# Refining a nanobody against a bacterial phosphatase

The starting design was a nanobody modelled against two helices and the adjoining loops of a protein-tyrosine-phosphatase from Acidithiobacillaceae. Every structure and outcome here was computed, and none was measured.

Target sequence: MYKRRAHILFWHPSQPEKAQYAAQLAAELGGEWLIAKANSAEYLWPDLIIALDCDGIPDLERATHTQCKFWPVYSTDPENNLRERILGVIGGFRLLARLDQSTPPQA

Starting nanobody: QLQLVESGGGLVQAGGSLRLSCTASGSVLNMGWFRQGPGKEREFVASILVKSGYIYYVDSVKGRFTISRDNAKNTLYLQMNSLKSEDTAVYYCAAYAASPTDTERHWGKGTRVTVSS

In silico complex, binder last:
Amino acid sequence: MYKRRAHILFWHPSQPEKAQYAAQLAAELGGEWLIAKANSAEYLWPDLIIALDCDGIPDLERATHTQCKFWPVYSTDPENNLRERILGVIGGFRLLARLDQSTPPQA
Amino acid sequence: QLQLVESGGGLVQAGGSLRLSCTASGSVLNMGWFRQGPGKEREFVASILVKSGYIYYVDSVKGRFTISRDNAKNTLYLQMNSLKSEDTAVYYCAAYAASPTDTERHWGKGTRVTVSS
């Protein structure tokens, strides 16, 4: 029995292109570990909501397991900032899979 | 080793245009442009994700600069229109390799853009 890929929703309060870029970067860096969407109203779908450039999201119905993270994306180096944070999230998924069993699910 | 070679910098009057190019020597995940003006920190300008084509610009250049890529030539372009004196900087090409064993950002040597008033 294999775990499904983690569902991540990237959200930005006013600049949807930042959330879209972040979601696509996440998919390219860790597509075997996650599925990413941007600015979706599907608040019951994600395991993790990542809110960009803000410290709050709308107080809407979420699944009880859904975690939220708040990432400031600075204009001086937003690409490296996003990459490092996304790799950290992927690294957490890899660690949890290793602790669960010796080999994570493939393809 | 991934190498990045920029060209296209020069002297231009305010309101003018320039097109910068950057050719990568190998497969890249993304490519982008940074710039460093006199007495300033290096700052992000624009980036493109090679596989998906998604593009991100810093707010100060939106509507004036256009990033694009020729995948066959492995070459990134920055079309700079309506140039202002504040755009004066050394422009650096940057990329991450599409290799899982090369995790560092690679930089070109830079190309100088001077916008005279």

Numbering is sequential along each chain and follows no antibody scheme. Residues belong to the nanobody unless marked as the target's.

Along one helix, L29, L49, Y54 and Y56 covered a strip running from target K18 to target L29. S52 hydrogen-bonded to target E28, and K62 formed a salt bridge with target E17. Around the start of the other helix, N30 and S47 hydrogen-bonded to target E79, R105 paired with target D77 and E79, and Y96 met target N80 and R83.

## Round 1: L29R + L49K

L29 rested against target E28 and L29, while L49 lay across target Y21, Q24, L25 and E28. Making both positive greatly reduced predicted binding, and the starting design remained the current lead. No reliable pose emerged. Despite the nearby glutamate, this partly hydrophobic strip may accommodate charges poorly.

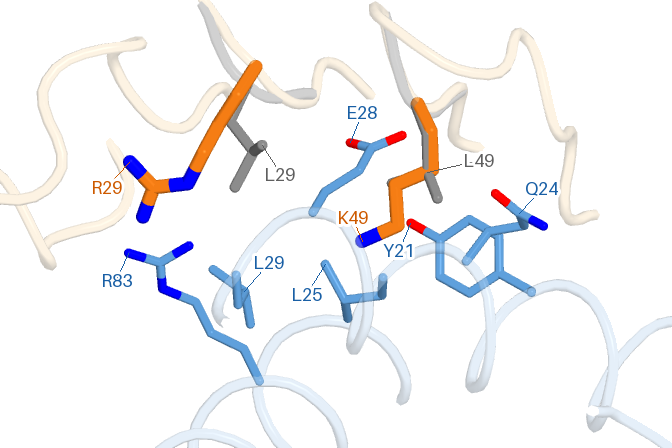
L29R + L49K overlaid on the earlier pose, with old side chains gray, new ones orange and target Y21, Q24, L25, E28, L29 and R83 blue. Only one of the repeated predictions is pictured each time, with dashes for its possible hydrogen bonds; the text goes by what most predictions agree on, which may be fewer bonds.

## Round 2: L29Q + Y96D

L29 touched target E28 and L29, and Y96 hydrogen-bonded to target N80 while leaning on target R83. The variant scored far below the current lead and could not be placed with confidence. Both swaps removed nonpolar surface, and either could have been responsible.

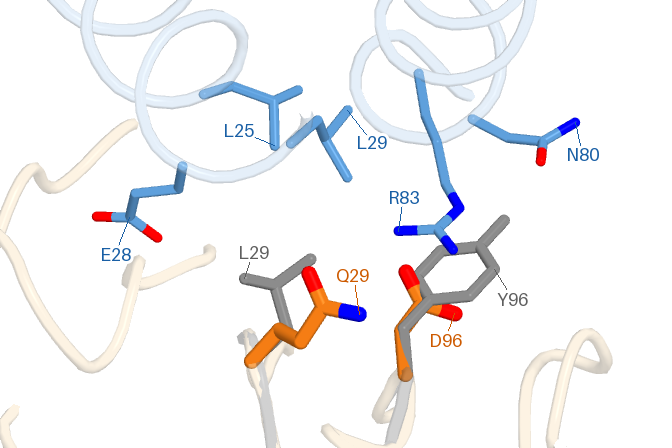
L29Q + Y96D overlaid on the earlier pose, near target E28, L29, N80 and R83.

## Round 3: I55P

I55 only grazed target Y21. Proline improved predicted binding, and this design became the current lead. P55 was just as peripheral, and D59 lost its hydrogen bond to target Q15, so the contacts did not explain the gain. Proline may have stiffened the backbone between Y54 and Y56.

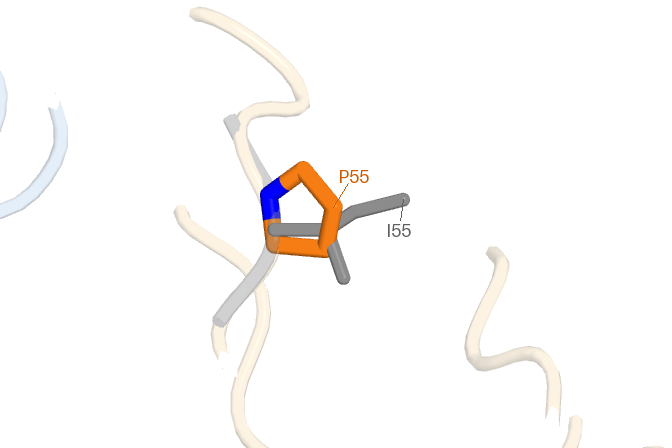
I55P, with no target residue near enough to be drawn.

## Round 4: N30I + Y54V

N30 hydrogen-bonded to target E79, and Y54 now lay against target E17, Q20 and Y21. The modelled interface deteriorated sharply, leaving no dependable pose, and the pair was dropped. Isoleucine's side chain cannot form hydrogen bonds and valine covers less surface than tyrosine, but the two effects were not separated.

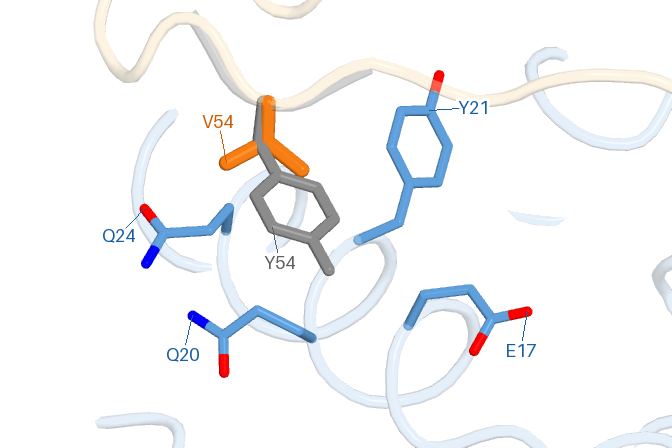
Y54V overlaid on the earlier pose, beside target E17, Q20, Y21 and Q24.

## Round 5: Y96D

Y96 sat against target E79 and R83 and hydrogen-bonded to target N80. Aspartate alone was predicted to diminish binding severely and was discarded. The pose was uncertain, but a short acid would probably lose the ring's packing and be repelled by target E79.

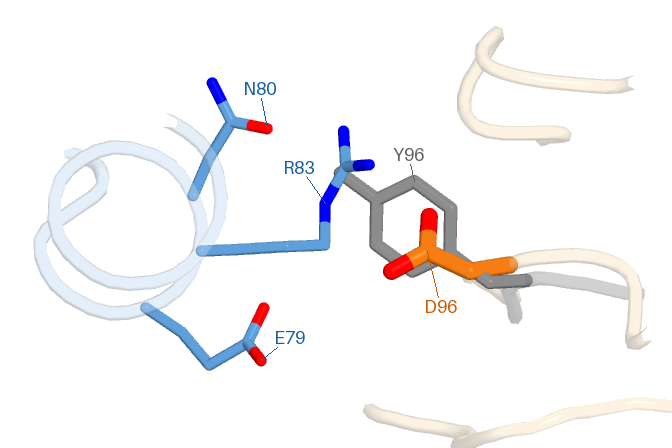
Y96D beside target E79, N80 and R83.

## Round 6: K51I

K51 leaned on target E28. With isoleucine, predicted binding was reduced, so lysine stayed. I51 still touched the same glutamate, suggesting that the positive charge had helped even without a salt bridge.

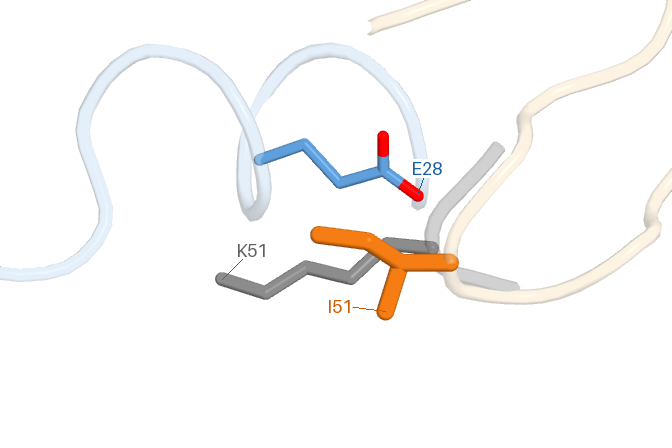
K51I next to target E28.

## Round 7: T103D

T103 made only glancing contact with target R83. Predicted binding was essentially unchanged, and the swap was not kept. D103 also stayed at the margin, forming no salt bridge with that arginine.

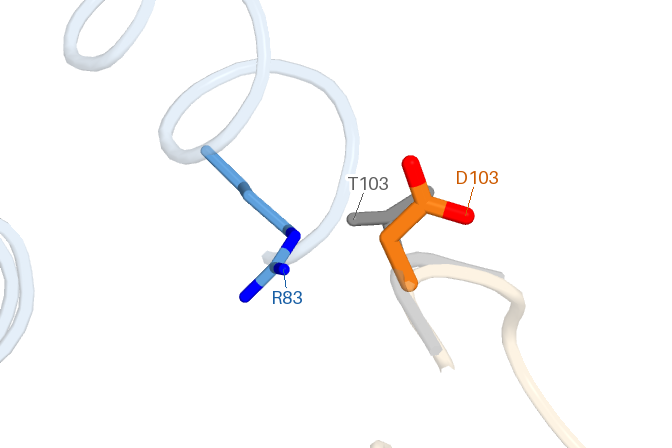
T103D near target R83.

## Round 8: K51Y + Y56E

K51 touched target E28, while Y56 nestled among target K18, Y21, Y74 and P78. This pair scored far below the current lead and gave no trustworthy pose. Losing a well-surrounded ring was a plausible cause, as was making the nanobody more negative against an acidic site.

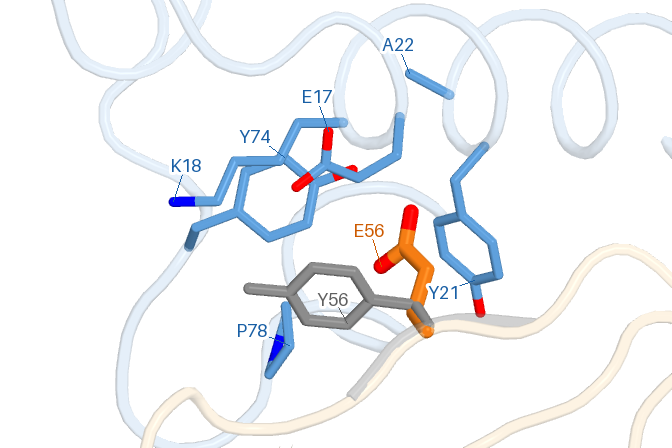
Y56E overlaid on the earlier pose, among target K18, Y21, Y74 and P78.

## Round 9: Y96R + T101S

Y96 contacted target E79, N80 and R83, whereas T101 had no lasting contact. The modelled interface improved, and both swaps joined P55 in the current lead.

R96 kept the tyrosine's packing and its hydrogen bond to target N80, and added a salt bridge to target E79. That attraction probably outweighed the like charge of nearby target R83, although this round alone could not divide the credit between the swaps. Elsewhere, N30, S52 and Y56 gained packing against target E79, Q24 and E17, respectively.

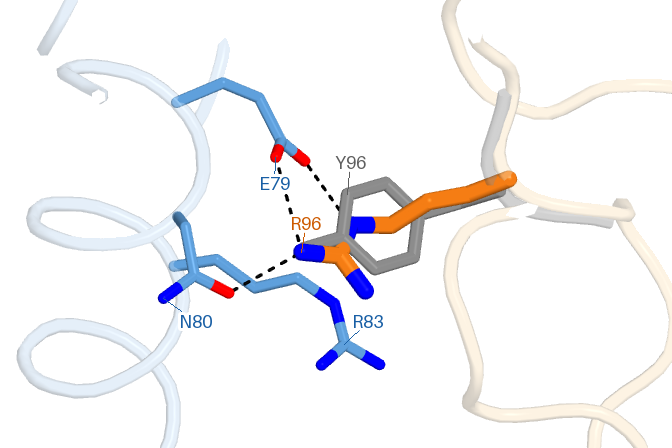
Y96R with target E79, N80 and R83.

## Round 10: R96I + A97G

R96 engaged target E79, N80 and R83, while A97 had no consistent partner. Predicted binding fell steeply, no clear pose was found, and neither swap was retained. Isoleucine could not replace arginine's polar bonds, and glycine may also have loosened the loop.

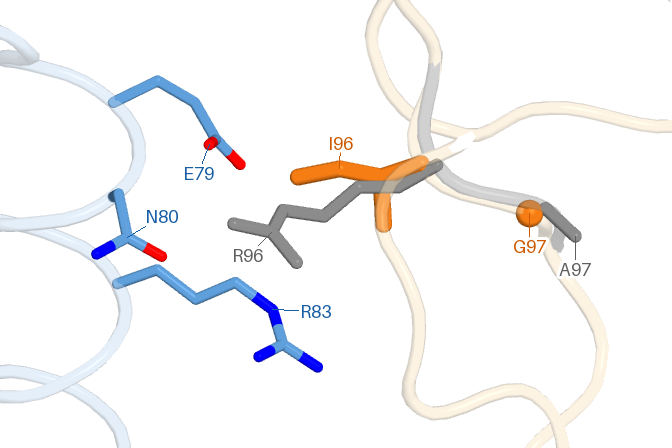
R96I + A97G overlaid on the earlier pose, near target E79, N80 and R83.

## Round 11: N30L + R96D

N30 and R96 both held target E79, through a hydrogen bond and a salt bridge. The variant scored far below the current lead, with no credible placement. The likely trouble was that the glutamate lost two partners and faced another acid instead.

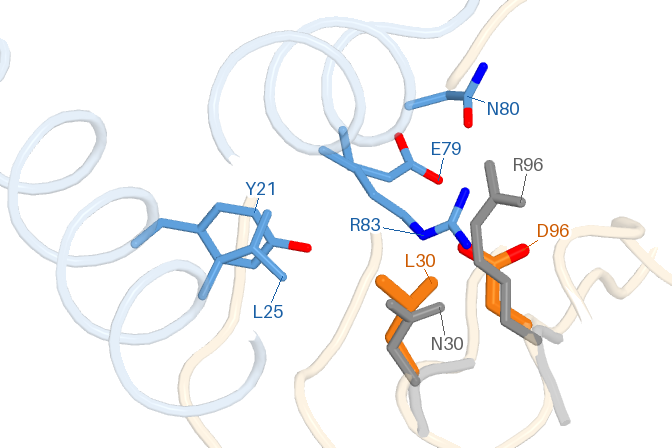
N30L + R96D with target Y21, L25, E79, N80 and R83.

## Round 12: Y54D + R105N

Y54 covered target Q20, Y21 and Q24, and R105 formed salt bridges with target D77 and E79. These swaps were predicted to diminish binding greatly and were set aside. The pose was unresolved, but adding an acid while removing a base probably worsened the charge match.

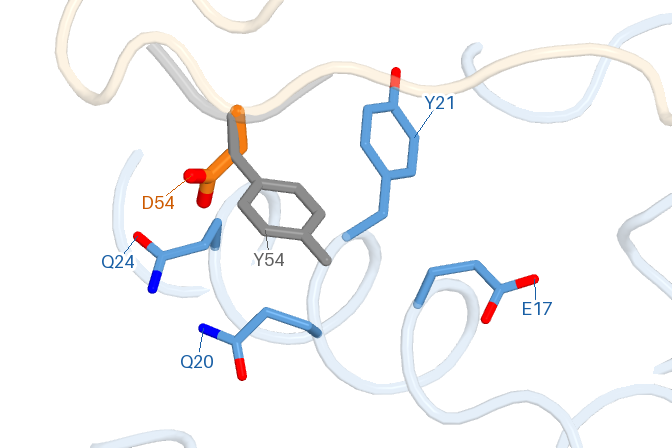
Y54D overlaid on the earlier pose, beside target E17, Q20, Y21 and Q24.

## Round 13: R96Y

This swap restored tyrosine where R96 met target E79, N80 and R83, leaving S101 in place. Predicted binding was reduced, so arginine stayed. Y96 still reached target N80 and R83 but lacked the salt bridge, and hydrogen bonds regained by F44, S47 and D59 evidently did not compensate. This pointed to arginine as the useful change in round 9.

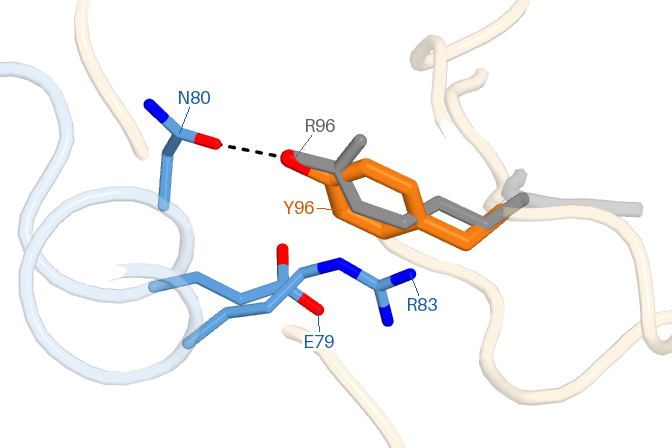
R96Y alongside target E79, N80 and R83.

## Round 14: S47Y

S47 touched and hydrogen-bonded to target Y21. Tyrosine left predicted binding about unchanged and was not adopted. Y47 rested on target E79 instead, and S52 lost contact with target Q24, so gains and losses may have cancelled.

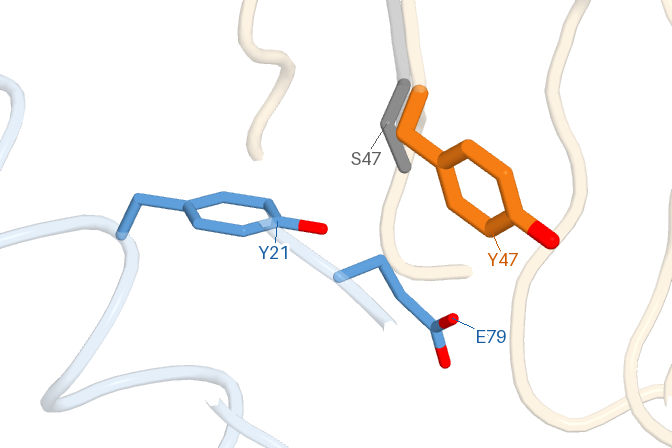
S47Y with target Y21 and E79.

## Round 15: L29Q + R96H

By now L29 only brushed target E28 and L29, while R96 still engaged target E79, N80 and R83. The modelled interface deteriorated markedly, and the current lead stood. Q29 touched target L29 and hydrogen-bonded to target R83. H96 kept the contacts with target N80 and R83 but lost target E79. The new hydrogen bond apparently could not offset losing the salt bridge, the leucine or both.

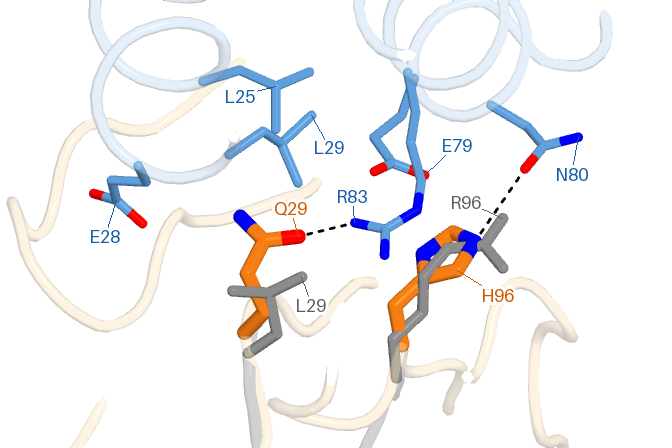
L29Q + R96H among target L25, E28, L29, E79, N80 and R83.

## Round 16: L29F + Y54V

L29 lay loosely beside target E28 and L29, and Y54 contacted target Q20, Y21 and Q24. Together the swaps were predicted to boost binding, and both were kept.

F29 settled against target L25, E28 and L29, suggesting that the larger ring filled a hydrophobic patch that leucine had scarcely reached. V54 retained target Y21 and Q24, while N30 lost its packing on target E79 but kept the hydrogen bond. Neither swap was tested alone, though valine's presence here cast suspicion on N30I in round 4.

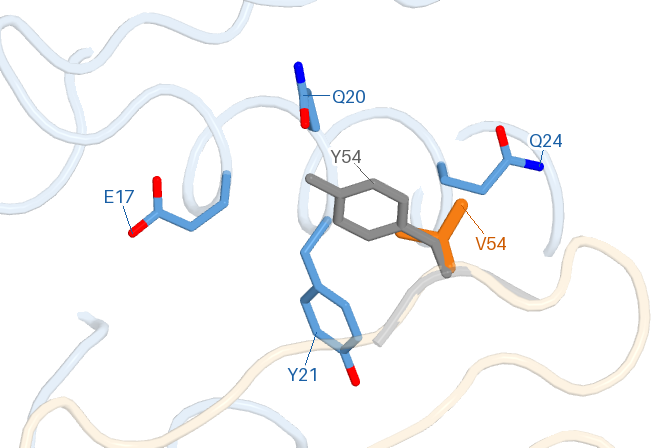
Y54V with target E17, Q20, Y21 and Q24.

## The final design and what this target wants

The best design carried L29F + Y54V + I55P + Y96R + T101S. It scored far above the start, with a confidently predicted interface.

Final nanobody: QLQLVESGGGLVQAGGSLRLSCTASGSVFNMGWFRQGPGKEREFVASILVKSGVPYYVDSVKGRFTISRDNAKNTLYLQMNSLKSEDTAVYYCAARAASPSDTERHWGKGTRVTVSS

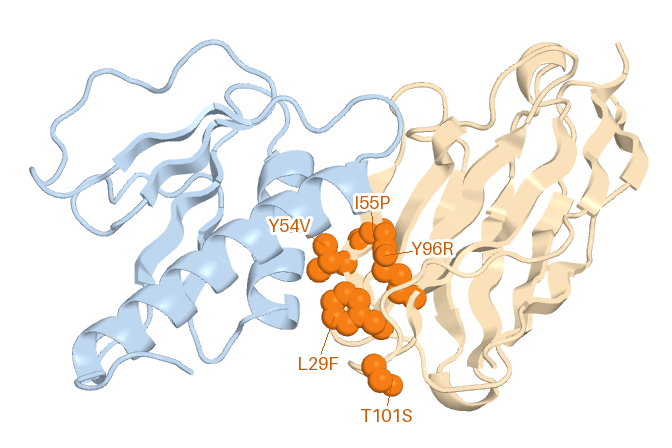
The whole final complex, with the target pale blue, the nanobody pale orange and side chains that differ from the start as orange spheres.

Around target D77 and E79, the predictions favored positive charges and hydrogen-bond donors. Arginine at 96 had the clearest support. N30 and R105 also bonded to this patch, but were replaced only in paired swaps.

Along the target helix bearing Y21, L25 and L29, the predictions favored nonpolar packing from the nanobody: an aromatic ring at 29 together with valine at 54, plus the original L49 and Y56. This evidence also came from pairs. At the edge of that strip, single swaps favored lysine at 51 and proline at 55, while the swaps at 47 and 103 made little difference.

The predictions argued against aspartate at 96, against giving up positive charge near the target's acids and, more tentatively, against charged or polar replacements for the side chains covering the hydrophobic strip.